The target is a DUF192 domain-containing protein from the Parcubacteria group of bacteria. The site considered here combines strands rich in aromatic residues with neighbouring loops and a short stretch of helix.

Target sequence: MPIPSLIGQDQEREIRSIDISGRIVQVEIADTPAEREKGLSGREGLAPGEGMLFVFPEDGVYSFWMKDMRFAIDILWISREGVIVDVRENVSPESYPAAFTPRGEARYAVELPAGYAEEYSVRPGDAVRL

The binder is a 125-residue nanobody, which starts as: DVQLVESGGGLVQPGGSLRLSCAASGRDFRLNSMGWFRQAPGKAREFVVAIPANGSSDDAVSLEGRFTISRDNAKNTVYLQINSLRPEDTAVYYCASVLHPKVVNLRNLKKYDYWGQGTLVTVSS

This is the structural model for those sequences.
């Protein structure tokens, strides 16, 4: 059965600017189950000022792990109100199969280049504008 | 497939403590996140406590501090310790598991793929 070519090019990825603690970051959005499951797995890295925003369908305690990741990241968990509820810095691919669980409920999470939170003093309690 | 068998339920007095066990069969236990849920008569099943894949009790999340969870990966078993038991803790307690995906809401019962048949805890009044 021939399938019409859907490969063209690539698919446009949704990219959005968000404000983390007063700084703009360009994020790719993961808001479907498949996108959230893929995350950044298989990627070679993130450029400075880039990240991935996970958008969850409900408030919850979202535990992440590093399966199939190729580079280290920082993870921010963000409440429905846009407040950072927890931060994990320098999460390494070698940590797999450990999982990382936030201290509170979140509605969003952002994965950033490792070291971002330290460099820009991003801490729980800071605001994120989506 | 994973099979989960709970044990340790029974009749206890208020203020007491009880430890429930959940023995898991199947592969990759260490890669599973494990949870305990309960269902009181006439009520919906609700979250009690969970521990993520390869996690320790420090990584757990619980409904309240009276509930703690631990896992023994060598025995493929998770434990729920319930302290300061109250009559409202009377329920059937269920163990649940899921092979940890990239990200999972540990409190959401719909995210758990495998469930035990439950063990009854009755707290006398």
């Amino acid at each position: 059965m021939p399938i019409p070519s859907l490969i063209g090019q690539d698919q446009e990825r949704e990219i959005r600017s968000i404000d983390i603690s007063g700084r703009i970051v360009q994020v790719e959005i993961a808001d479907t189950p498949a996108e959230r499951e893929k995350g950044l797995s298989g990627r070679e890295g993130l450029a400075p000022g880039e990240g991935m925003l996970f958008v969850f369908p409900e408030d919850g305690v979202y535990s992440f792990w590093m399966k199939d990741m190729r580079f280290a990241i920082d993870i921010l968990w963000i409440s429905r109100e846009g407040v950072i509820v927890d931060v994990r810095e320098n999460v390494s691919p070698e940590s797999y199969p450990a999982a990382f669980t936030p201290r509170g409920e979140a509605r969003y999470a952002v994965e950033l280049p490792a070291g971002y939170a330290e460099e820009y003093s991003v801490r729980p309690g800071d605001a994120v504008r989506l | 497939d994973v099979q989960l068998v709970e044990s340790g339920g029974g009749l206890v007095q208020p203020g007491g403590s009880l430890r429930l066990s959940c023995a898991a069969s199947g592969r990759d236990f260490r890669l599973n996140s494990m949870g305990w849920f309960r269902q009181a008569p006439g009520k919906a099943r609700e979250f009690v406590v969970a521990i993520p894949a390869n996690g320790s009790s420090d990584d757990a999340v619980s409904l309240e501090g009276r509930f703690t969870i631990s896992r023994d990966n060598a025995k493929n078993t998770v434990y729920l310790q319930i302290n300061s038991l109250r009559p409202e803790d009377t329920a059937v307690y269920y163990c649940a598991s899921v092979l940890h995906p990239k990200v999972v809401n540990l409190r959401n019962l719909k995210k758990y793929d495998y469930w035990g048949q439950g063990t009854l805890v009755t707290v006398s009044s």

Residues are numbered sequentially along each chain, without an antibody numbering scheme. All structures and binding outcomes here are computed predictions, not measurements. Each candidate is made from the running best and compared with it, and its edits carry forward only if it takes over that role.

## Candidate 1: N105R

This CDR3 edit is predicted to be very harmful. The binder's Asn105 hydrogen bonds to target Glu58 and the backbone of target Val61, while resting against Gly60 and Tyr62. With arginine, the complex cannot be modelled reliably. A positive charge might seem a good partner for Glu58, but the long side chain probably does not fit.

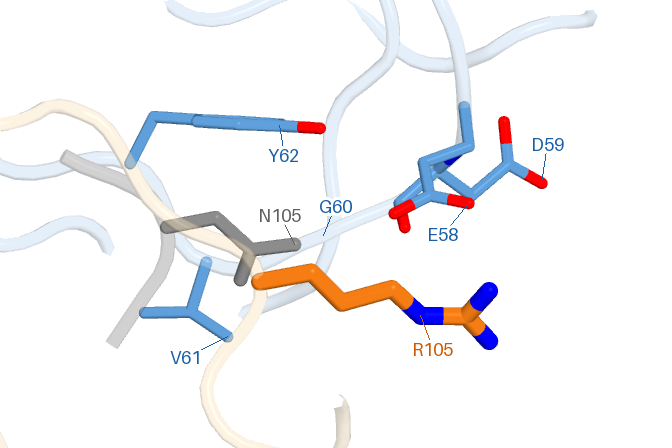
N105R, with the old side chain in gray, the new one in orange, and target residues including Glu58, Val61 and Tyr62 in blue. Only one of the repeated predictions is pictured each time, with dashes for its possible hydrogen bonds; a bond that most other predictions lack is treated as absent in the text.

## Candidate 2: N105D

Aspartate at the same position is predicted to be harmless but no improvement, so asparagine stays. Asp105 keeps the contacts with target Gly60, Val61 and Tyr62, although the hydrogen bond to Glu58 gives way to two negative charges close together. Taken with the arginine result, this suggests that size and shape matter more here than charge.

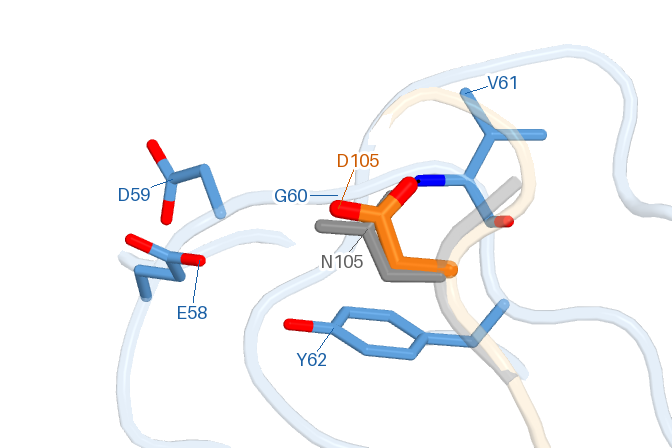
N105D beside target Glu58, Gly60, Val61 and Tyr62.

## Candidate 3: G55S

In CDR2, G55S is predicted to be helpful, and this candidate becomes the running best. Neither glycine nor serine makes a consistent contact with the target, so the contacts do not explain the gain. Serine may restrict the loop's flexibility in a useful way.

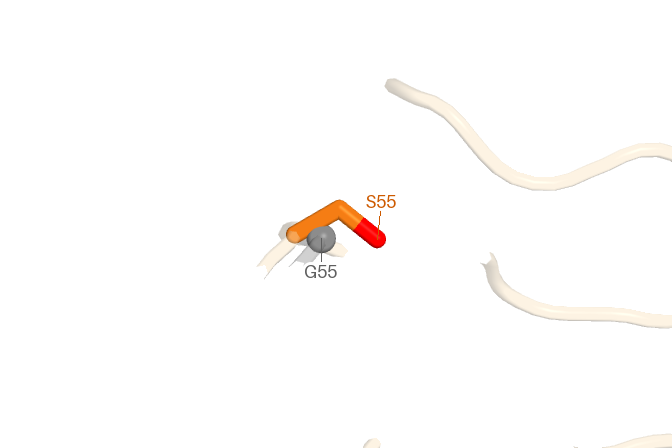
G55S, with no target residue near enough to be drawn.

## Candidate 4: P101G

Swapping this CDR3 proline for glycine is predicted to be strongly harmful. Both residues hydrogen bond to target Trp65 through their backbone, so no lost contact accounts for the drop. Proline's ring restrains the chain, and the loop may depend on that restraint in this version of the binder.

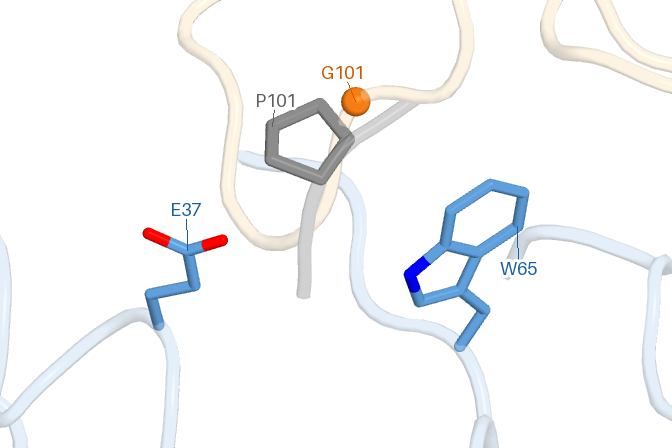
P101G near target Glu37 and Trp65.

## Candidate 5: A53W

A53W, in CDR2, is predicted to do serious harm. The binder's Ala53 rests its methyl group against target Trp65, and the tryptophan version finds no convincing placement on the target. Two aromatic rings can stack well, but there is probably too little room here for a second one.

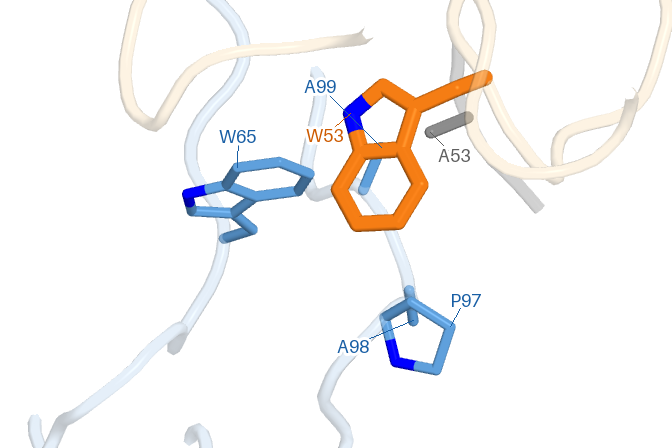
A53W with target Trp65, Pro97, Ala98 and Ala99.

## Candidate 6: D59E

Lengthening this acidic CDR2 side chain is predicted to be helpful, and D59E joins G55S in the running best. The binder's Asp59 only grazes target Thr101. Glu59 forms a salt bridge with target Arg88 and hydrogen bonds with Thr101 that use the backbone of each partner. The extra carbon plausibly brings the carboxylate within reach. Nearby, the binder's Ser55 now hydrogen bonds to the backbone of target Ala99.

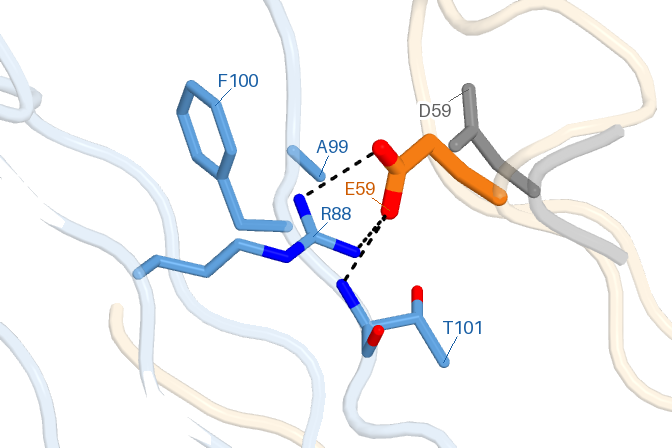
D59E alongside target Arg88, Ala99 and Thr101.

## Candidate 7: P101I

Isoleucine in place of the CDR3 proline is predicted to be very harmful. It keeps the backbone hydrogen bond to target Trp65 and adds packing against Glu37, while the binder's His100 gains a bond to the backbone of target Ser63. These additions leave the loss unexplained. A branched, greasy side chain may sit poorly beside the charged Glu37.

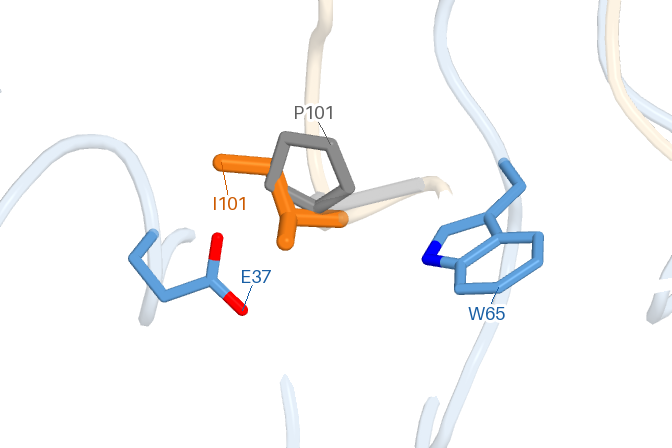
P101I next to target Glu37 and Trp65.

## Candidate 8: R30F, V103M and R107Y

Together, R30F in CDR1 and V103M and R107Y in CDR3 are predicted to be highly harmful. Phe30 lies against target Pro97, which arginine only brushed. Met103 keeps valine's contacts with target Phe56 and Phe64 and reaches Arg36 and Phe54, but leaves Tyr62. Tyr107 touches target Val61 and Glu105, without arginine's salt bridge to the latter. Losing that bridge or crowding the aromatic patch could be costly, but no single edit can be blamed.

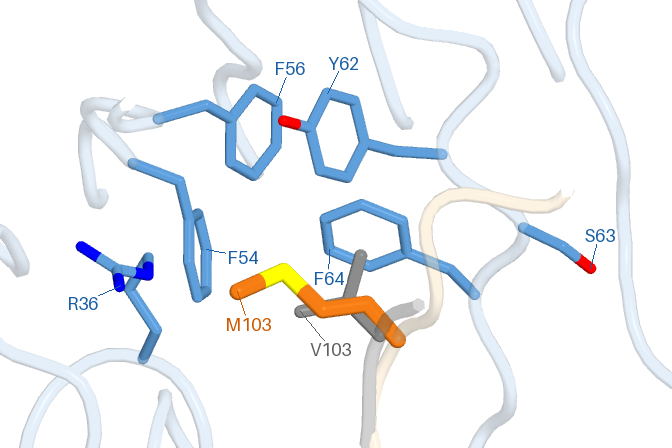
V103M among target Arg36, Phe54, Phe56, Tyr62 and Phe64.

## Candidate 9: L31E, N54S and P101G

This set, with one edit in each CDR, is predicted to be helpful, and all three carry forward. The binder's Leu31 had been touching target Trp65 and Pro97; Glu31 stays against Trp65 and hydrogen bonds to Tyr96. Ser54 preserves asparagine's contact with target Pro97, and Gly101 preserves the backbone bond to Trp65. New hydrogen bonds also join the backbones of binder Ala53 and target Ala99, and link binder His100 to the backbone of target Ser63.

P101G alone was predicted to be strongly harmful, so its effect seems to depend on the surrounding sequence, or the other edits outweigh it. The credit belongs to the combination.

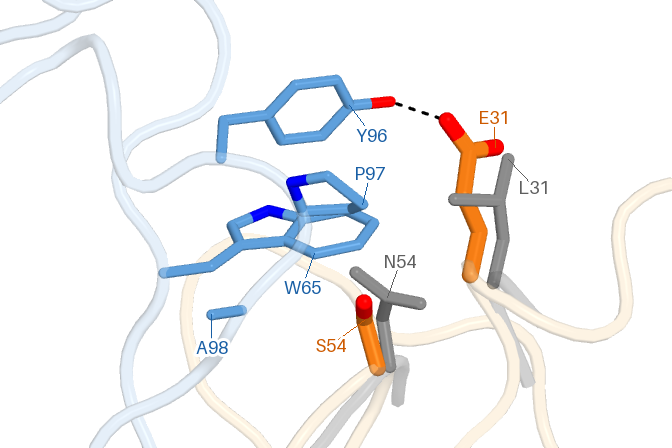
L31E and N54S with target Trp65, Tyr96 and Pro97.

## Candidate 10: V104Y

The CDR3 edit V104Y is predicted to be harmful. Valine and tyrosine make the same backbone-to-backbone hydrogen bond with target Ser63, and the ring adds no contact. The cause is unclear from the interface, though valine's preference for an extended backbone may support this strand-like pairing.

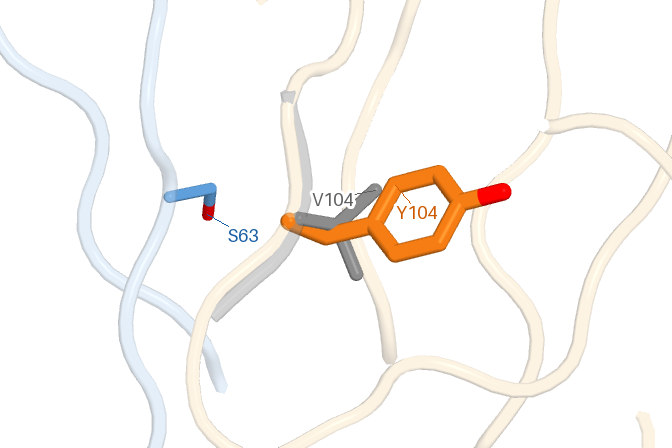
V104Y beside target Ser63.

## Candidate 11: A53N

Asparagine at CDR2 position 53 is predicted to be very harmful. It still touches target Trp65 and finds a hydrogen bond to the backbone of Pro97, but alanine's backbone pairing with target Ala99 disappears. Both larger residues tried here fare badly, which suggests that a small side chain lets the loop lie close to the target.

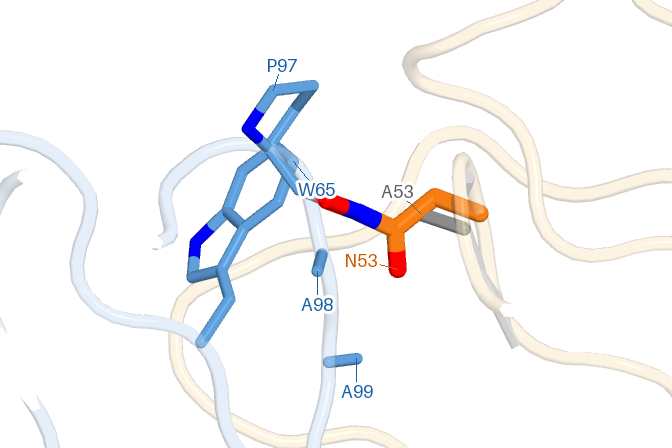
A53N near target Trp65, Pro97 and Ala99.

## Candidate 12: P52I

One position earlier in CDR2, P52I is predicted to be severely harmful. The binder's Pro52 sits against target Ala99, whereas isoleucine leaves no dependable model of the complex. Proline's compact ring may both fit this surface and set the shape of the loop that follows.

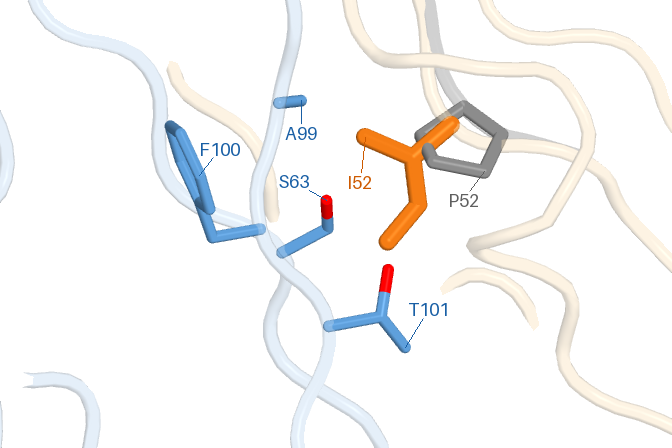
P52I laid onto the earlier design's pose, with target Ser63, Ala99, Phe100 and Thr101.

## Candidate 13: S54M, S55V and G101E

Combining S54M and S55V in CDR2 with G101E in CDR3 is predicted to do substantial harm. Met54 extends its packing from target Pro97 to Ala98, but Val55 lacks the hydroxyl for serine's bond to the Ala99 backbone. Glu101 keeps the backbone bond to target Trp65 while placing a negative charge near Glu37.

The wider interface shifts too. Despite some new packing, binder Glu31 and Ala53 both lose contact with target Trp65, and the backbone of binder Glu59 loses its bond to target Thr101. Repulsion and lost hydrogen bonds are plausible causes, but the edits cannot be separated.

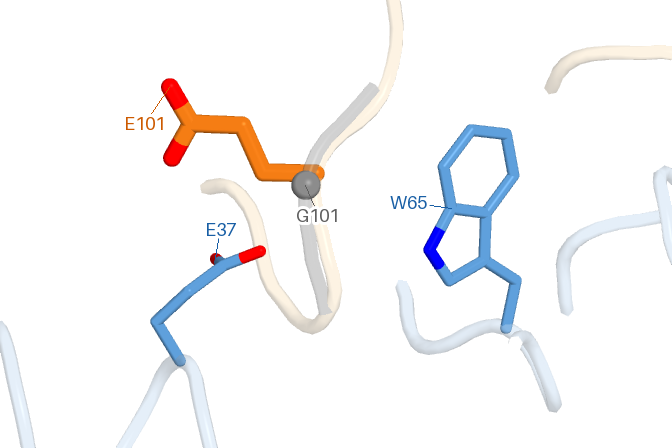
G101E with target Glu37 and Trp65.

## Candidate 14: E59L

E59L, in CDR2, is predicted to be strongly harmful. Leucine only skims target Arg88 and Thr101, giving up glutamate's salt bridge and hydrogen bonds, and binder Ser55 loses its bond to target Ala99. Since the shorter aspartate also trails glutamate, this position appears to need both reach and negative charge.

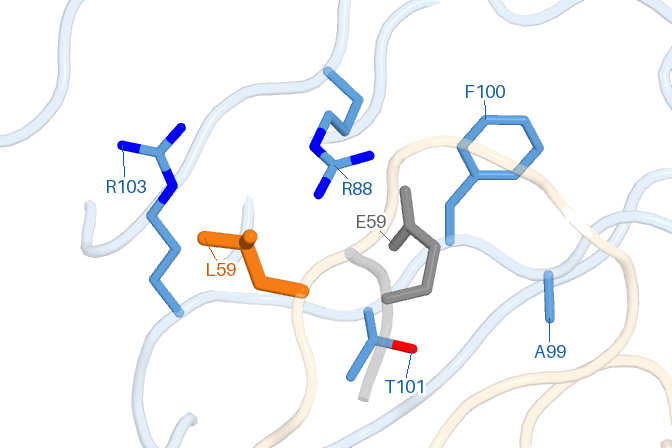
E59L near target Arg88, Ala99, Thr101 and Arg103.

## Candidate 15: G101S

Serine at CDR3 position 101 is predicted to be harmless, an essentially neutral change, so the running best keeps glycine. Ser101 retains the backbone bond to target Trp65 and adds a hydrogen bond to Glu37, while binder His100 trades packing against target Phe64 for Ser63. An extra hydrogen bond need not bring a gain, perhaps because both groups could otherwise bond to water.

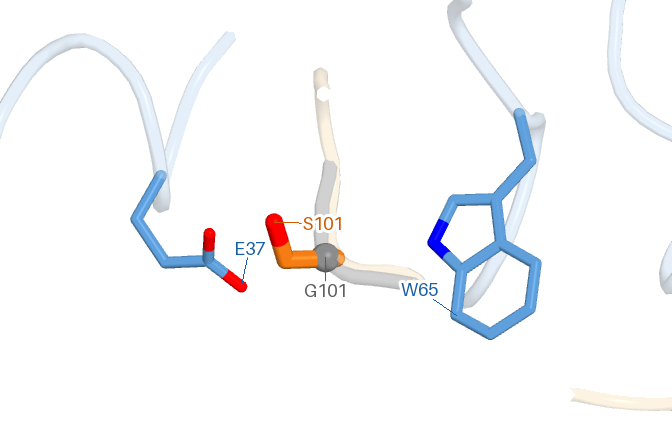
G101S beside target Glu37 and Trp65.

## Candidate 16: E31Y, H100L and K102W

E31Y in CDR1, with H100L and K102W in CDR3, is predicted to be very harmful. No trustworthy arrangement of the complex emerges, so only the old contacts offer clues. Binder Glu31 bonds to target Tyr96, and binder His100 lies among target Phe64, Trp65 and Ala99 while bonding to Ser63. Binder Lys102 runs along target Arg36, Glu37, Phe54 and Phe64 and forms a salt bridge with Glu111. Tryptophan offers neither lysine's slender shape nor its charge, though any of the three edits could contribute to the loss.

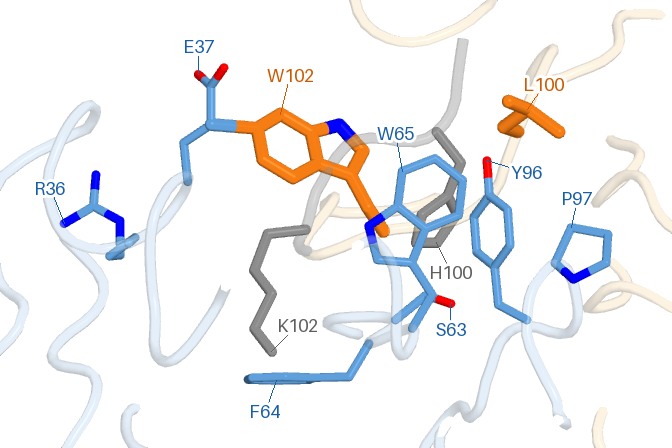
K102W and H100L among target residues including Arg36, Glu37, Phe64 and Trp65.

## The best design

Candidate 9 is the best overall and is predicted to be a large improvement on the start. It carries L31E, N54S, G55S, D59E and P101G.

Final sequence: DVQLVESGGGLVQPGGSLRLSCAASGRDFRENSMGWFRQAPGKAREFVVAIPASSSSDEAVSLEGRFTISRDNAKNTVYLQINSLRPEDTAVYYCASVLHGKVVNLRNLKKYDYWGQGTLVTVSS

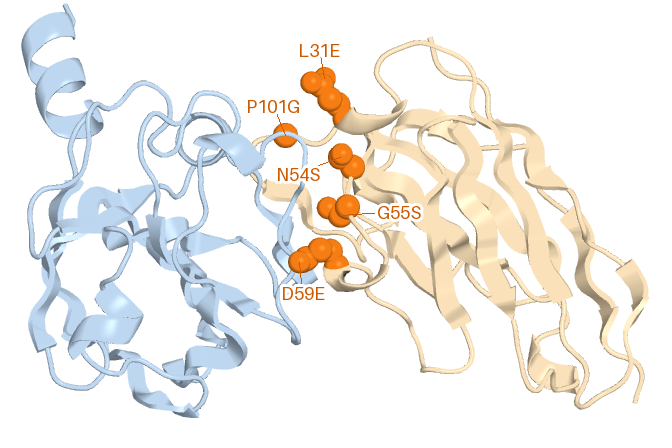
The whole final complex, with the target in pale blue, the binder in pale orange, and side chains that differ from the start as orange spheres.

## What this target wants

The predictions favor a CDR3 that pairs its backbone with the target's, joining binder Lys102, Val104 and Leu106 to target Trp65, Ser63 and Val61, respectively. The binder's His100 and compact Val103 cover aromatic surface, while its positive Lys102 and Arg107 meet target Glu111 and Glu105. Binder Asn105 and Asn108 hydrogen bond to target Glu58, and position 105 also accepts the similarly shaped aspartate.

In CDR2, the predictions favor compact residues against target Pro97 to Ala99: proline at binder position 52, alanine at 53, and serines at 54 and 55. Binder position 59 does best with glutamate, which reaches target Arg88 and Thr101. In CDR1, Glu31 supplies a hydrogen bond to target Tyr96, although it was only introduced as part of a combination. With Glu31 and Ser54 present, binder position 101 accepts either glycine or serine.

The predictions argue against extra bulk at binder positions 52, 53, 104 and 105, a hydrophobic residue at 59, and isoleucine at 101. More tentatively, because the evidence comes from combined edits, they also disfavor placing an acid near target Glu37 or giving up the positive charges at binder positions 102 and 107.